The starting design is a 90-residue helical minibinder set against a PTS EIIA type-2 domain-containing protein from Lactobacillales. Its first helix makes many polar contacts, its second lies on a largely hydrophobic surface, and its fourth touches a target helix alongside. All structures and binding effects described here come from computation, not from laboratory measurement.

Target sequence: MYNNMVIPDLVNIHLDGKNQKELFQNVGEDLYRKNYVTEGYLEGIIDREAKYPTGLATQSLNIALPHSDPEYIKEPFIYIARNNRPIQMLQMGDNTELECNYFFFLGIKEPNKQVGLLSKLMELFMNENFIKSLKSIDDEKDMYELIKTNI

Starting binder sequence: SREREIVRQAVEEFEEHGDIITGPLALYLLANDREAVRELVREALEYYRENPDPDLKEQLEAFREVAKKVISDEEYREIYREVLGEDPDQ

Structure prediction before any mutation:
């Protein structure tokens, strides 16, 4: 179970970044301030996303999973973010353009122990009831509870 | 093929960063195309056959969990036997 990676203070569903860089900056600064990441984390996720895009189109919304190399992670986490405006991302595998409002920033510190996390997230993203619940929530505590209980 | 290109990208990420995060997530893109998922699985296992690595083998178990949401686990095991000549659970 990965529910210990879901942290109440790492949910922000009212972000308003104008583009990918601003969104990543807002989340990266928050994670750094809260001592979950080292100084190099922000550049790490920018560089990795540029080379290995993480966007995913589902039936009803688009999600991205920005993450860095483990060296930048102090404590494992899932930072749950929703941006008020769509952010242009690229879809993994084929680099097609897509617009995302939902982001799960992943703090993967021990990849071999946390490889099951991605499998679990894929299960959730394929689950229509989960996606419907995700879209319906506008309170950060309720969002935390949804993810905590499903992960 | 498209599936081969997806595997190639996942291989580059694994070689550079030591994980296959893009590989398992790519299966999500193909969730409604059983033949594409079967081909993706085959391409990934053929890469492993030619480049065995214990860390990659462990990450392929997570890959298997995603793949079985689209194809049955028995289909995965069949492909595994065809490519590697052994049962994945041994």
């Amino acid at each position: 179970m990965y529910n210990n990676m879901v942290i109440p203070d790492l949910v922000n569903i009212h972000l308003d970044g104008k583009n990918q860089k601003e969104l990543f900056q807002n989340v990266g600064e928050d994670l750094y301030r809260k001592n979950y990441v080292t100084e190099g984390y922000l550049e790490g996720i920018i560089d990795r996303e540029a080379k290995y895009p993480t966007g995913l189109a589902t039936q009803s919304l688009n999600i991205a999973l920005p993450h860095s190399d483990p060296e930048y992670i102090k404590e494992p986490f899932i930072y749950i973010a929703r941006n008020n405006r769509p952010i242009q991302m690229l879809q993994m595998g084929d680099n097609t353009e897509l617009e995302c409002n939902y982001f799960f920033f992943l703090g993967i510190k021990e990849p071999n122990k946390q490889v099951g996390l991605l499998s679990k997230l894929m299960e959730l993203f394929m689950n229509e009831n989960f996606i419907k619940s995700l879209k319906s929530i506008d309170d950060e505590k309720d969002m935390y509870e949804l993810i905590k209980t499903n992960i | 093929s498209r599936e081969r290109e997806i595997v190639r990208q996942a291989v580059e990420e694994f070689e550079e960063h030591g994980d296959i995060i893009t590989g398992p997530l790519a299966l999500y893109l193909l969730a409604n195309d059983r033949e594409a998922v079967r081909e993706l699985v085959r391409e990934a296992l053929e890469y492993y056959r030619e480049n065995p690595d214990p860390d990659l083998k462990e990450q392929l178990e997570a890959f298997r969990e995603v793949a079985k949401k689209v194809i049955s686990d028995e289909e995965y095991r069949e492909i595994y036997r065809e490519v590697l000549g052994e049962d994945p659970d041994q």

## Helices 1 and 4

What does Arg2→Met + Ile6→Ala + Glu65→Trp do to the binder?

It is predicted to be very harmful. Position 2 loses its salt bridge to target Asp94, Ala6 hardly reaches target Gly93, and Trp65 only grazes target Ser119. The blame cannot be assigned to one replacement, and the starting design remains the baseline.

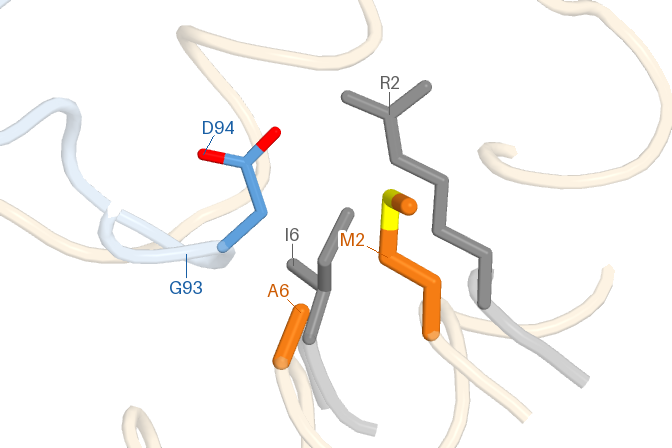
Arg2→Met + Ile6→Ala near target Gly93 and Asp94, with old side chains gray, new ones orange and target residues blue. These views use one predicted model apiece and draw its polar contacts as dashes; the text goes by what most predictions agree on, which may be fewer bonds.

## Positions 5 and 24

How does Glu5→Ala + Pro24→Val fare?

This mutant is predicted to be helpful and becomes the baseline. Neither old residue touched the target consistently. Now Ala5 rests on target Gly93, and Val24, in helix 2, meets target Val115, Leu118 and Ser119. Added nonpolar contact may explain the gain.

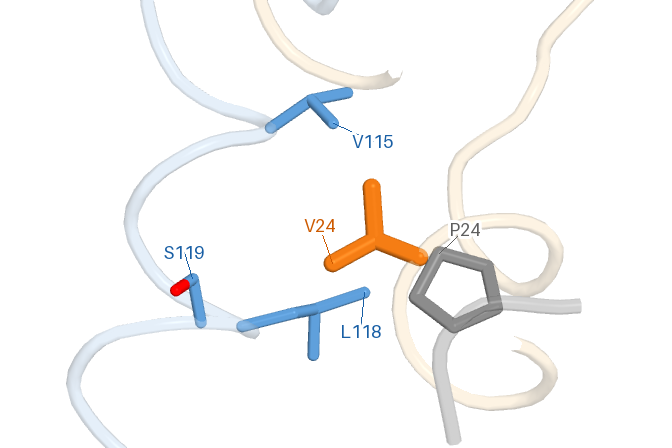
Pro24→Val beside target Val115, Leu118 and Ser119.

## Two asparagines

What follows from Arg2→Asn + Glu13→Asn?

The pair is predicted to be harmless but no improvement, so the baseline stays. Helix 1 gives up salt bridges to target Asp94 and Arg48. Asn13 still hydrogen-bonds to that arginine and lies against target Tyr52, which may compensate.

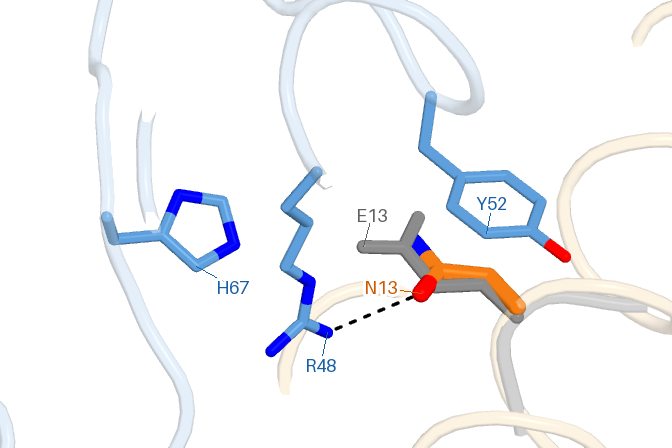
Glu13→Asn with target Arg48, Tyr52 and His67.

## Aliphatic replacements

Does Glu16→Leu + Ile21→Val + Val66→Leu change the outlook?

Yes, it is predicted to be strongly harmful and is dropped. Leu16 cannot keep the salt bridge to target Lys51 or the hydrogen bond to target Tyr52, and the shorter Val21 loses target Ile108. These losses appear to outweigh Leu66's closer contact with target Ser119.

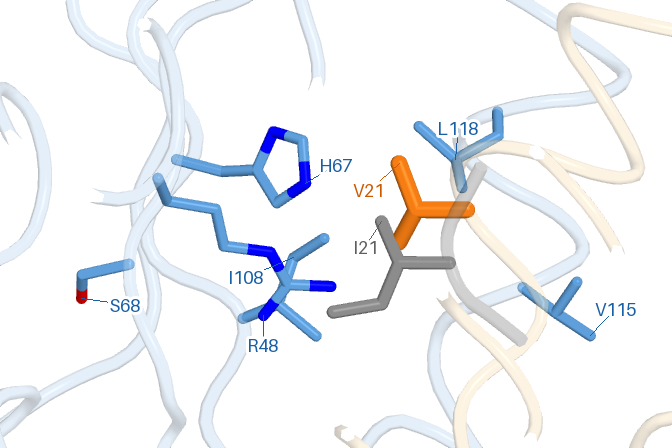
Ile21→Val among target His67, Ile108, Val115 and Leu118.

## Positions 12 and 26

What about Glu12→Asn + Ala26→Trp?

The prediction is neutral, and the baseline stands. Asn12 keeps the hydrogen bond to target Tyr52, which uses the binder's backbone. Trp26 adds packing against target Met92 and Gly93, perhaps offset by hydrogen bonds lost at binder Arg2 and Gln9.

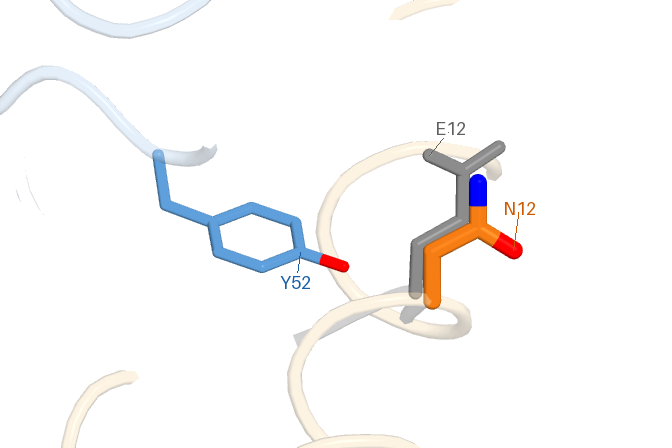
Glu12→Asn next to target Tyr52.

## Position 16

What happens with Glu16→Met alone?

It is predicted to be harmful and is not kept. Methionine still leans on target Tyr52 but loses the hydrogen bond to it, along with the packing and salt bridge at target Lys51. This suggests that the carboxylate matters at this end of helix 1.

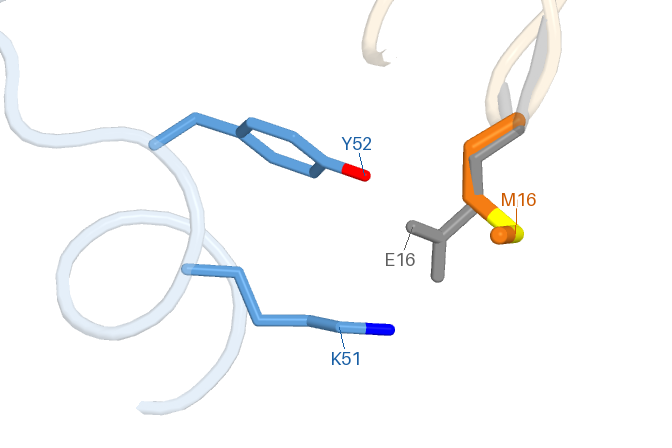
Glu16→Met facing target Lys51 and Tyr52.

## Positions 9 and 24

How does Gln9→Arg + Val24→Thr compare with the baseline?

Predicted to be very harmful, it is discarded. Arg9 trades hydrogen bonds to the backbone of target Pro53 and Gly93 for one to target Asn95. Thr24 keeps target Leu118 but loses Val115 and Ser119, possibly because a hydroxyl suits this patch less than a methyl does.

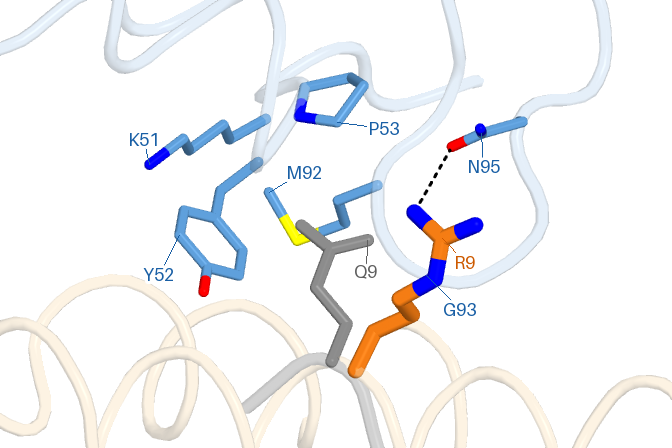
Gln9→Arg near target Tyr52, Pro53, Gly93 and Asn95.

## An isomer at 21

Does Ile21→Leu matter?

It is predicted to be helpful and is carried forward. This helix 2 residue keeps target Ile108 and Leu118 while exchanging His67 for Pro111 and Val115. Since size is unchanged, the gain probably comes from shape, with leucine branching farther from the backbone.

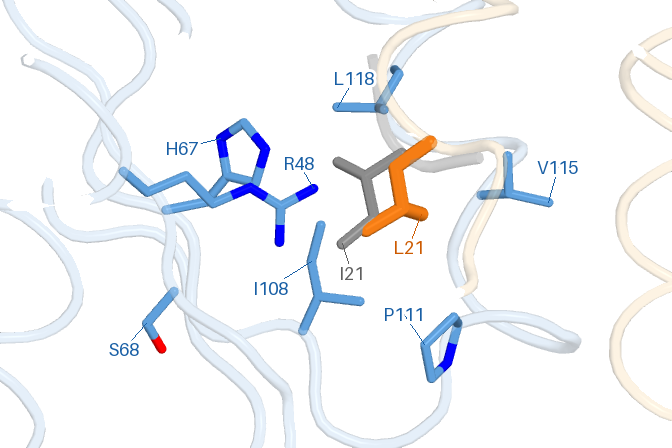
Ile21→Leu amid target His67, Ile108, Pro111, Val115 and Leu118.

## Isomers at 20 and 25

And Ile20→Leu + Leu25→Ile?

Together they are predicted to be helpful, giving a new baseline. Leu20, in the loop, just brushes target Val115, while Ile25 keeps target Met92, Leu118 and Met122 but loses Leu65. Other contacts both form and break, leaving no clear explanation.

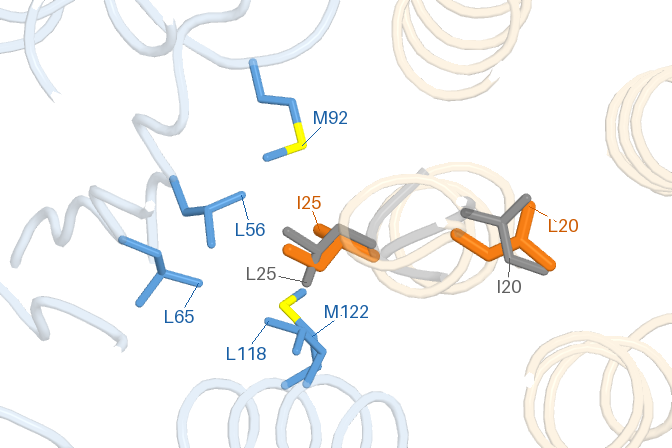
Ile20→Leu + Leu25→Ile with target Leu56, Leu65, Met92, Leu118 and Met122.

## Positions 9, 36 and 59

Where does Gln9→Arg + Ala36→Ser + Gln59→Met lead?

The mutant is predicted to be harmful and is set aside. Arg9 loses contact with target Tyr52 and the hydrogen bond to target Gly93. Ser36 makes no lasting target contact and Met59 keeps glutamine's partners, so position 9 is the likeliest cause, though it is not isolated.

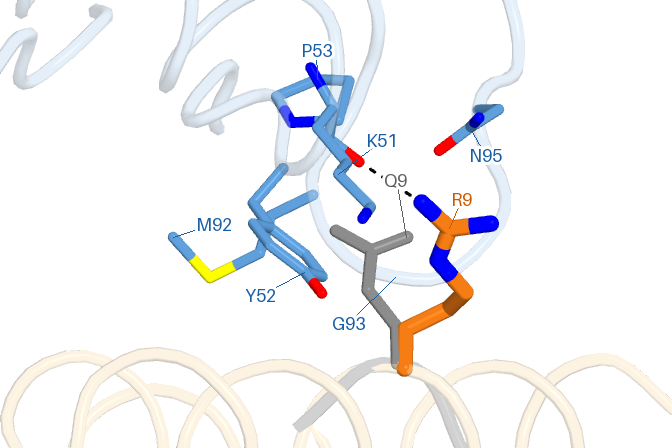
Gln9→Arg alongside target Tyr52, Pro53, Gly93 and Asn95.

## Positions 14, 43 and 62

What is the effect of Phe14→Leu + Glu43→Leu + Ala62→Gln?

The combination is predicted to be helpful, and all three join the baseline. From helix 4, Gln62 settles against target Val115, which alanine scarcely reached. Positions 14 and 43 stay off the interface, but could contribute through the binder's own fold.

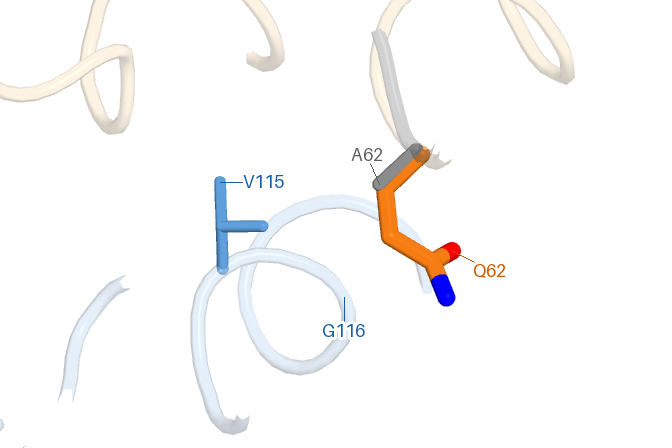
Ala62→Gln by target Val115 and Gly116.

## Positions 16, 17 and 59

How does the design respond to Glu16→Met + His17→Asp + Gln59→Val?

The change is predicted to be severely harmful and is rejected. Met16 loses the polar links to target Lys51 and Tyr52. Where His17 hydrogen-bonded to target Asp69, Asp17 brings a like charge that probably repels, despite a new salt bridge to target Arg48. Val59 also loses target Pro111.

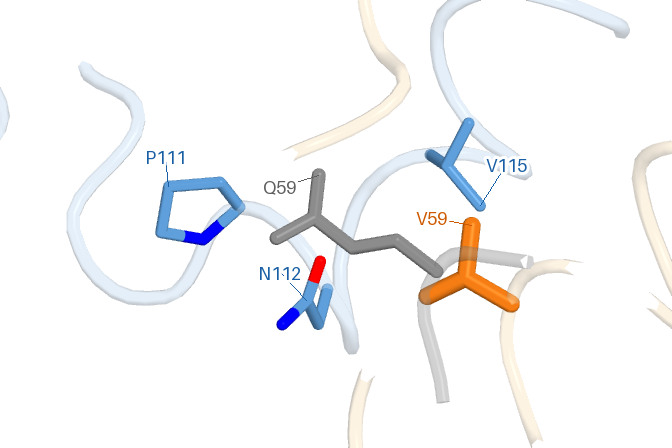
Gln59→Val near target Pro111, Asn112 and Val115.

## A charge at 62

Does Gln62→Glu make a difference?

It is predicted to be harmless, with no real gain, and glutamine stays. Glu62 keeps target Val115, reaches Gly116 and hydrogen-bonds to Ser119. The cost of partly burying a charge may cancel these additions.

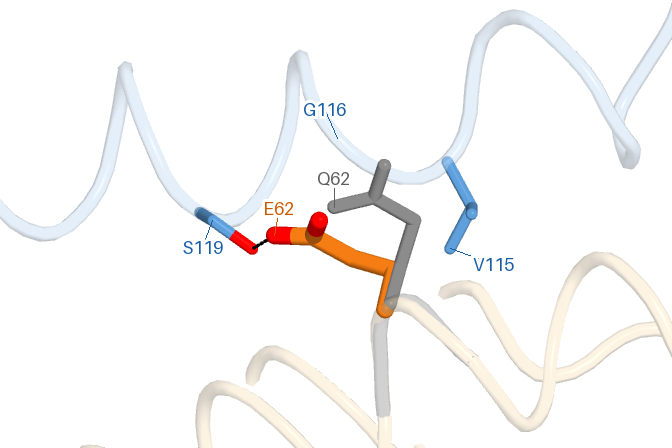
Gln62→Glu with target Val115, Gly116 and Ser119.

## Positions 2 and 20

What comes of Arg2→Tyr + Leu20→Val?

This pair is predicted to be neutral and is not adopted. Tyr2 stays against target Asp94 but loses the salt bridge, as well as the hydrogen bond to target Gln91. Val20 sits more closely on target Val115. Arginine's polar contacts seem replaceable here.

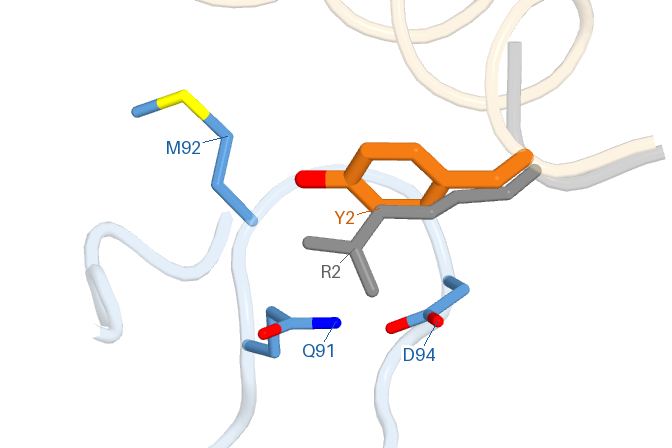
Arg2→Tyr beside target Gln91, Met92 and Asp94.

## Positions 2, 21 and 28

How does Arg2→Ser + Leu21→Ile + Tyr28→Ala turn out?

It is predicted to be harmless, leaving the baseline unchanged. Ser2 leaves the interface, Ile21 loses target Val115, and Ala28 keeps target Met122 without tyrosine's hydrogen bonds to target Ser119 and Glu123. New contacts from binder Glu13, Leu29 and Gln62 may compensate, but the tie is not well explained.

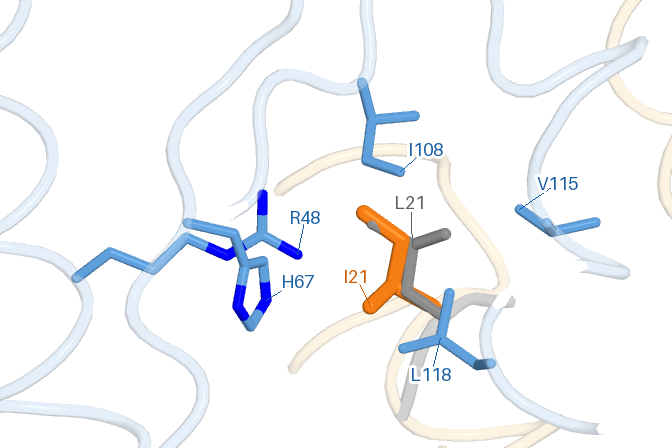
Leu21→Ile among target His67, Ile108, Val115 and Leu118.

## Positions 5, 28 and 69

What does Ala5→Ile + Tyr28→Arg + Lys69→Glu bring?

The set is predicted to be harmful and goes no further. Glu69 puts a like charge beside target Glu123, where lysine made a salt bridge. Arg28 forms its own bridge there, apparently not enough, and loses target Ser119. Ile5 only skims target Gly93.

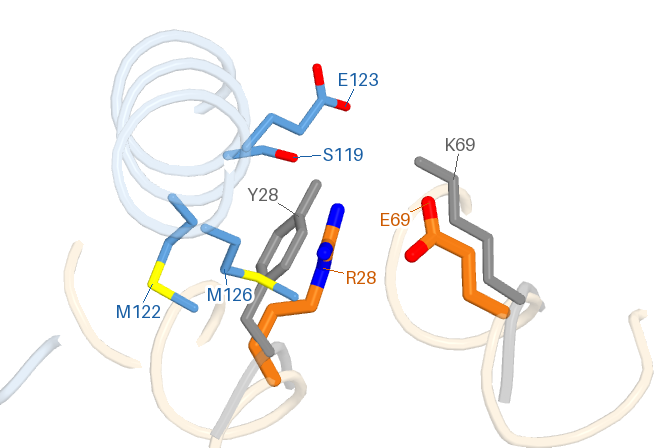
Tyr28→Arg + Lys69→Glu facing target Ser119, Met122, Glu123 and Met126.

## Position 13

What does Glu13→Ile do by itself?

This replacement is predicted to be harmful, so glutamate stays. Ile13 still touches target Tyr52 but loses the salt bridge to target Arg48, and binder Gln9 and Glu12 lose hydrogen bonds nearby. As asparagine was tolerated in a double mutant, a polar partner for that arginine may matter more than charge itself.

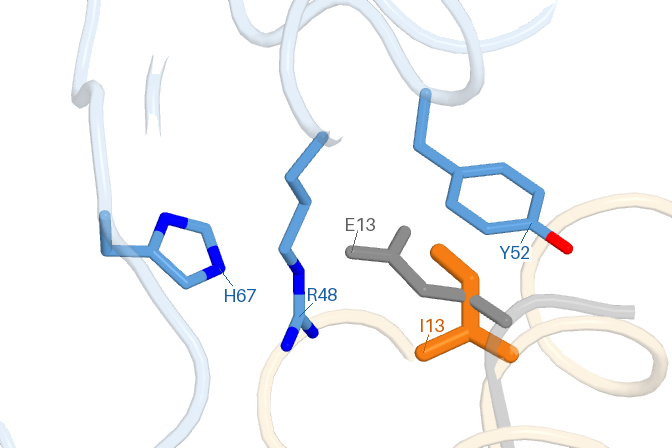
Glu13→Ile with target Arg48, Tyr52 and His67.

## The resulting design

The best design carries Glu5→Ala + Phe14→Leu + Ile20→Leu + Ile21→Leu + Pro24→Val + Leu25→Ile + Glu43→Leu + Ala62→Gln. It is predicted to bind far better than the start, and its interface is modelled with confidence.

Final binder sequence: SRERAIVRQAVEELEEHGDLLTGVIALYLLANDREAVRELVRLALEYYRENPDPDLKEQLEQFREVAKKVISDEEYREIYREVLGEDPDQ

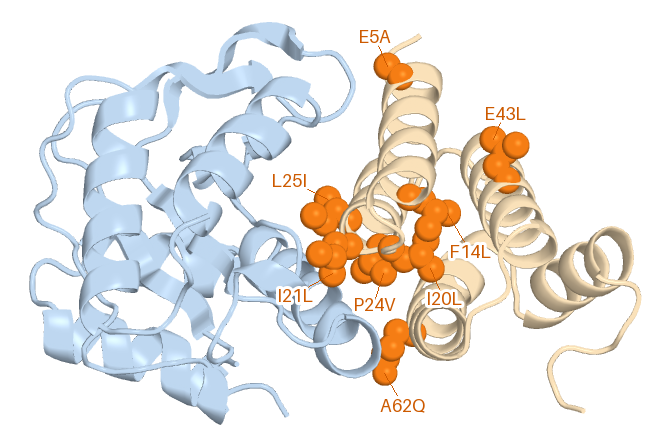
The final complex, with the target pale blue, the binder pale orange and side chains that differ from the start as orange spheres.

So what does this target want from a binder?

The predictions favor branched hydrophobic side chains on binder helix 2, with Leu21, Val24 and Ile25 covering target Met92, Ile108, Val115, Leu118 and Met122. Of these, only Leu21 shows a benefit in isolation. Binder Ala5 against target Gly93 and binder Gln62 against target Val115 extend the contact, each as part of a favorable combination.

On helix 1 they favor polar partners: binder Gln9 for the target backbone, a hydrogen-bond acceptor at binder position 13 for target Arg48, binder Glu16 for target Lys51 and Tyr52, and binder His17 for target Asp69. Binder position 2 appears more forgiving.

They argue most directly against nonpolar side chains at binder positions 13 and 16. On the weaker evidence of combined replacements, they also disfavor arginine at 9, threonine at 24, and acids at 17 and 69, which face target Asp69 and Glu123.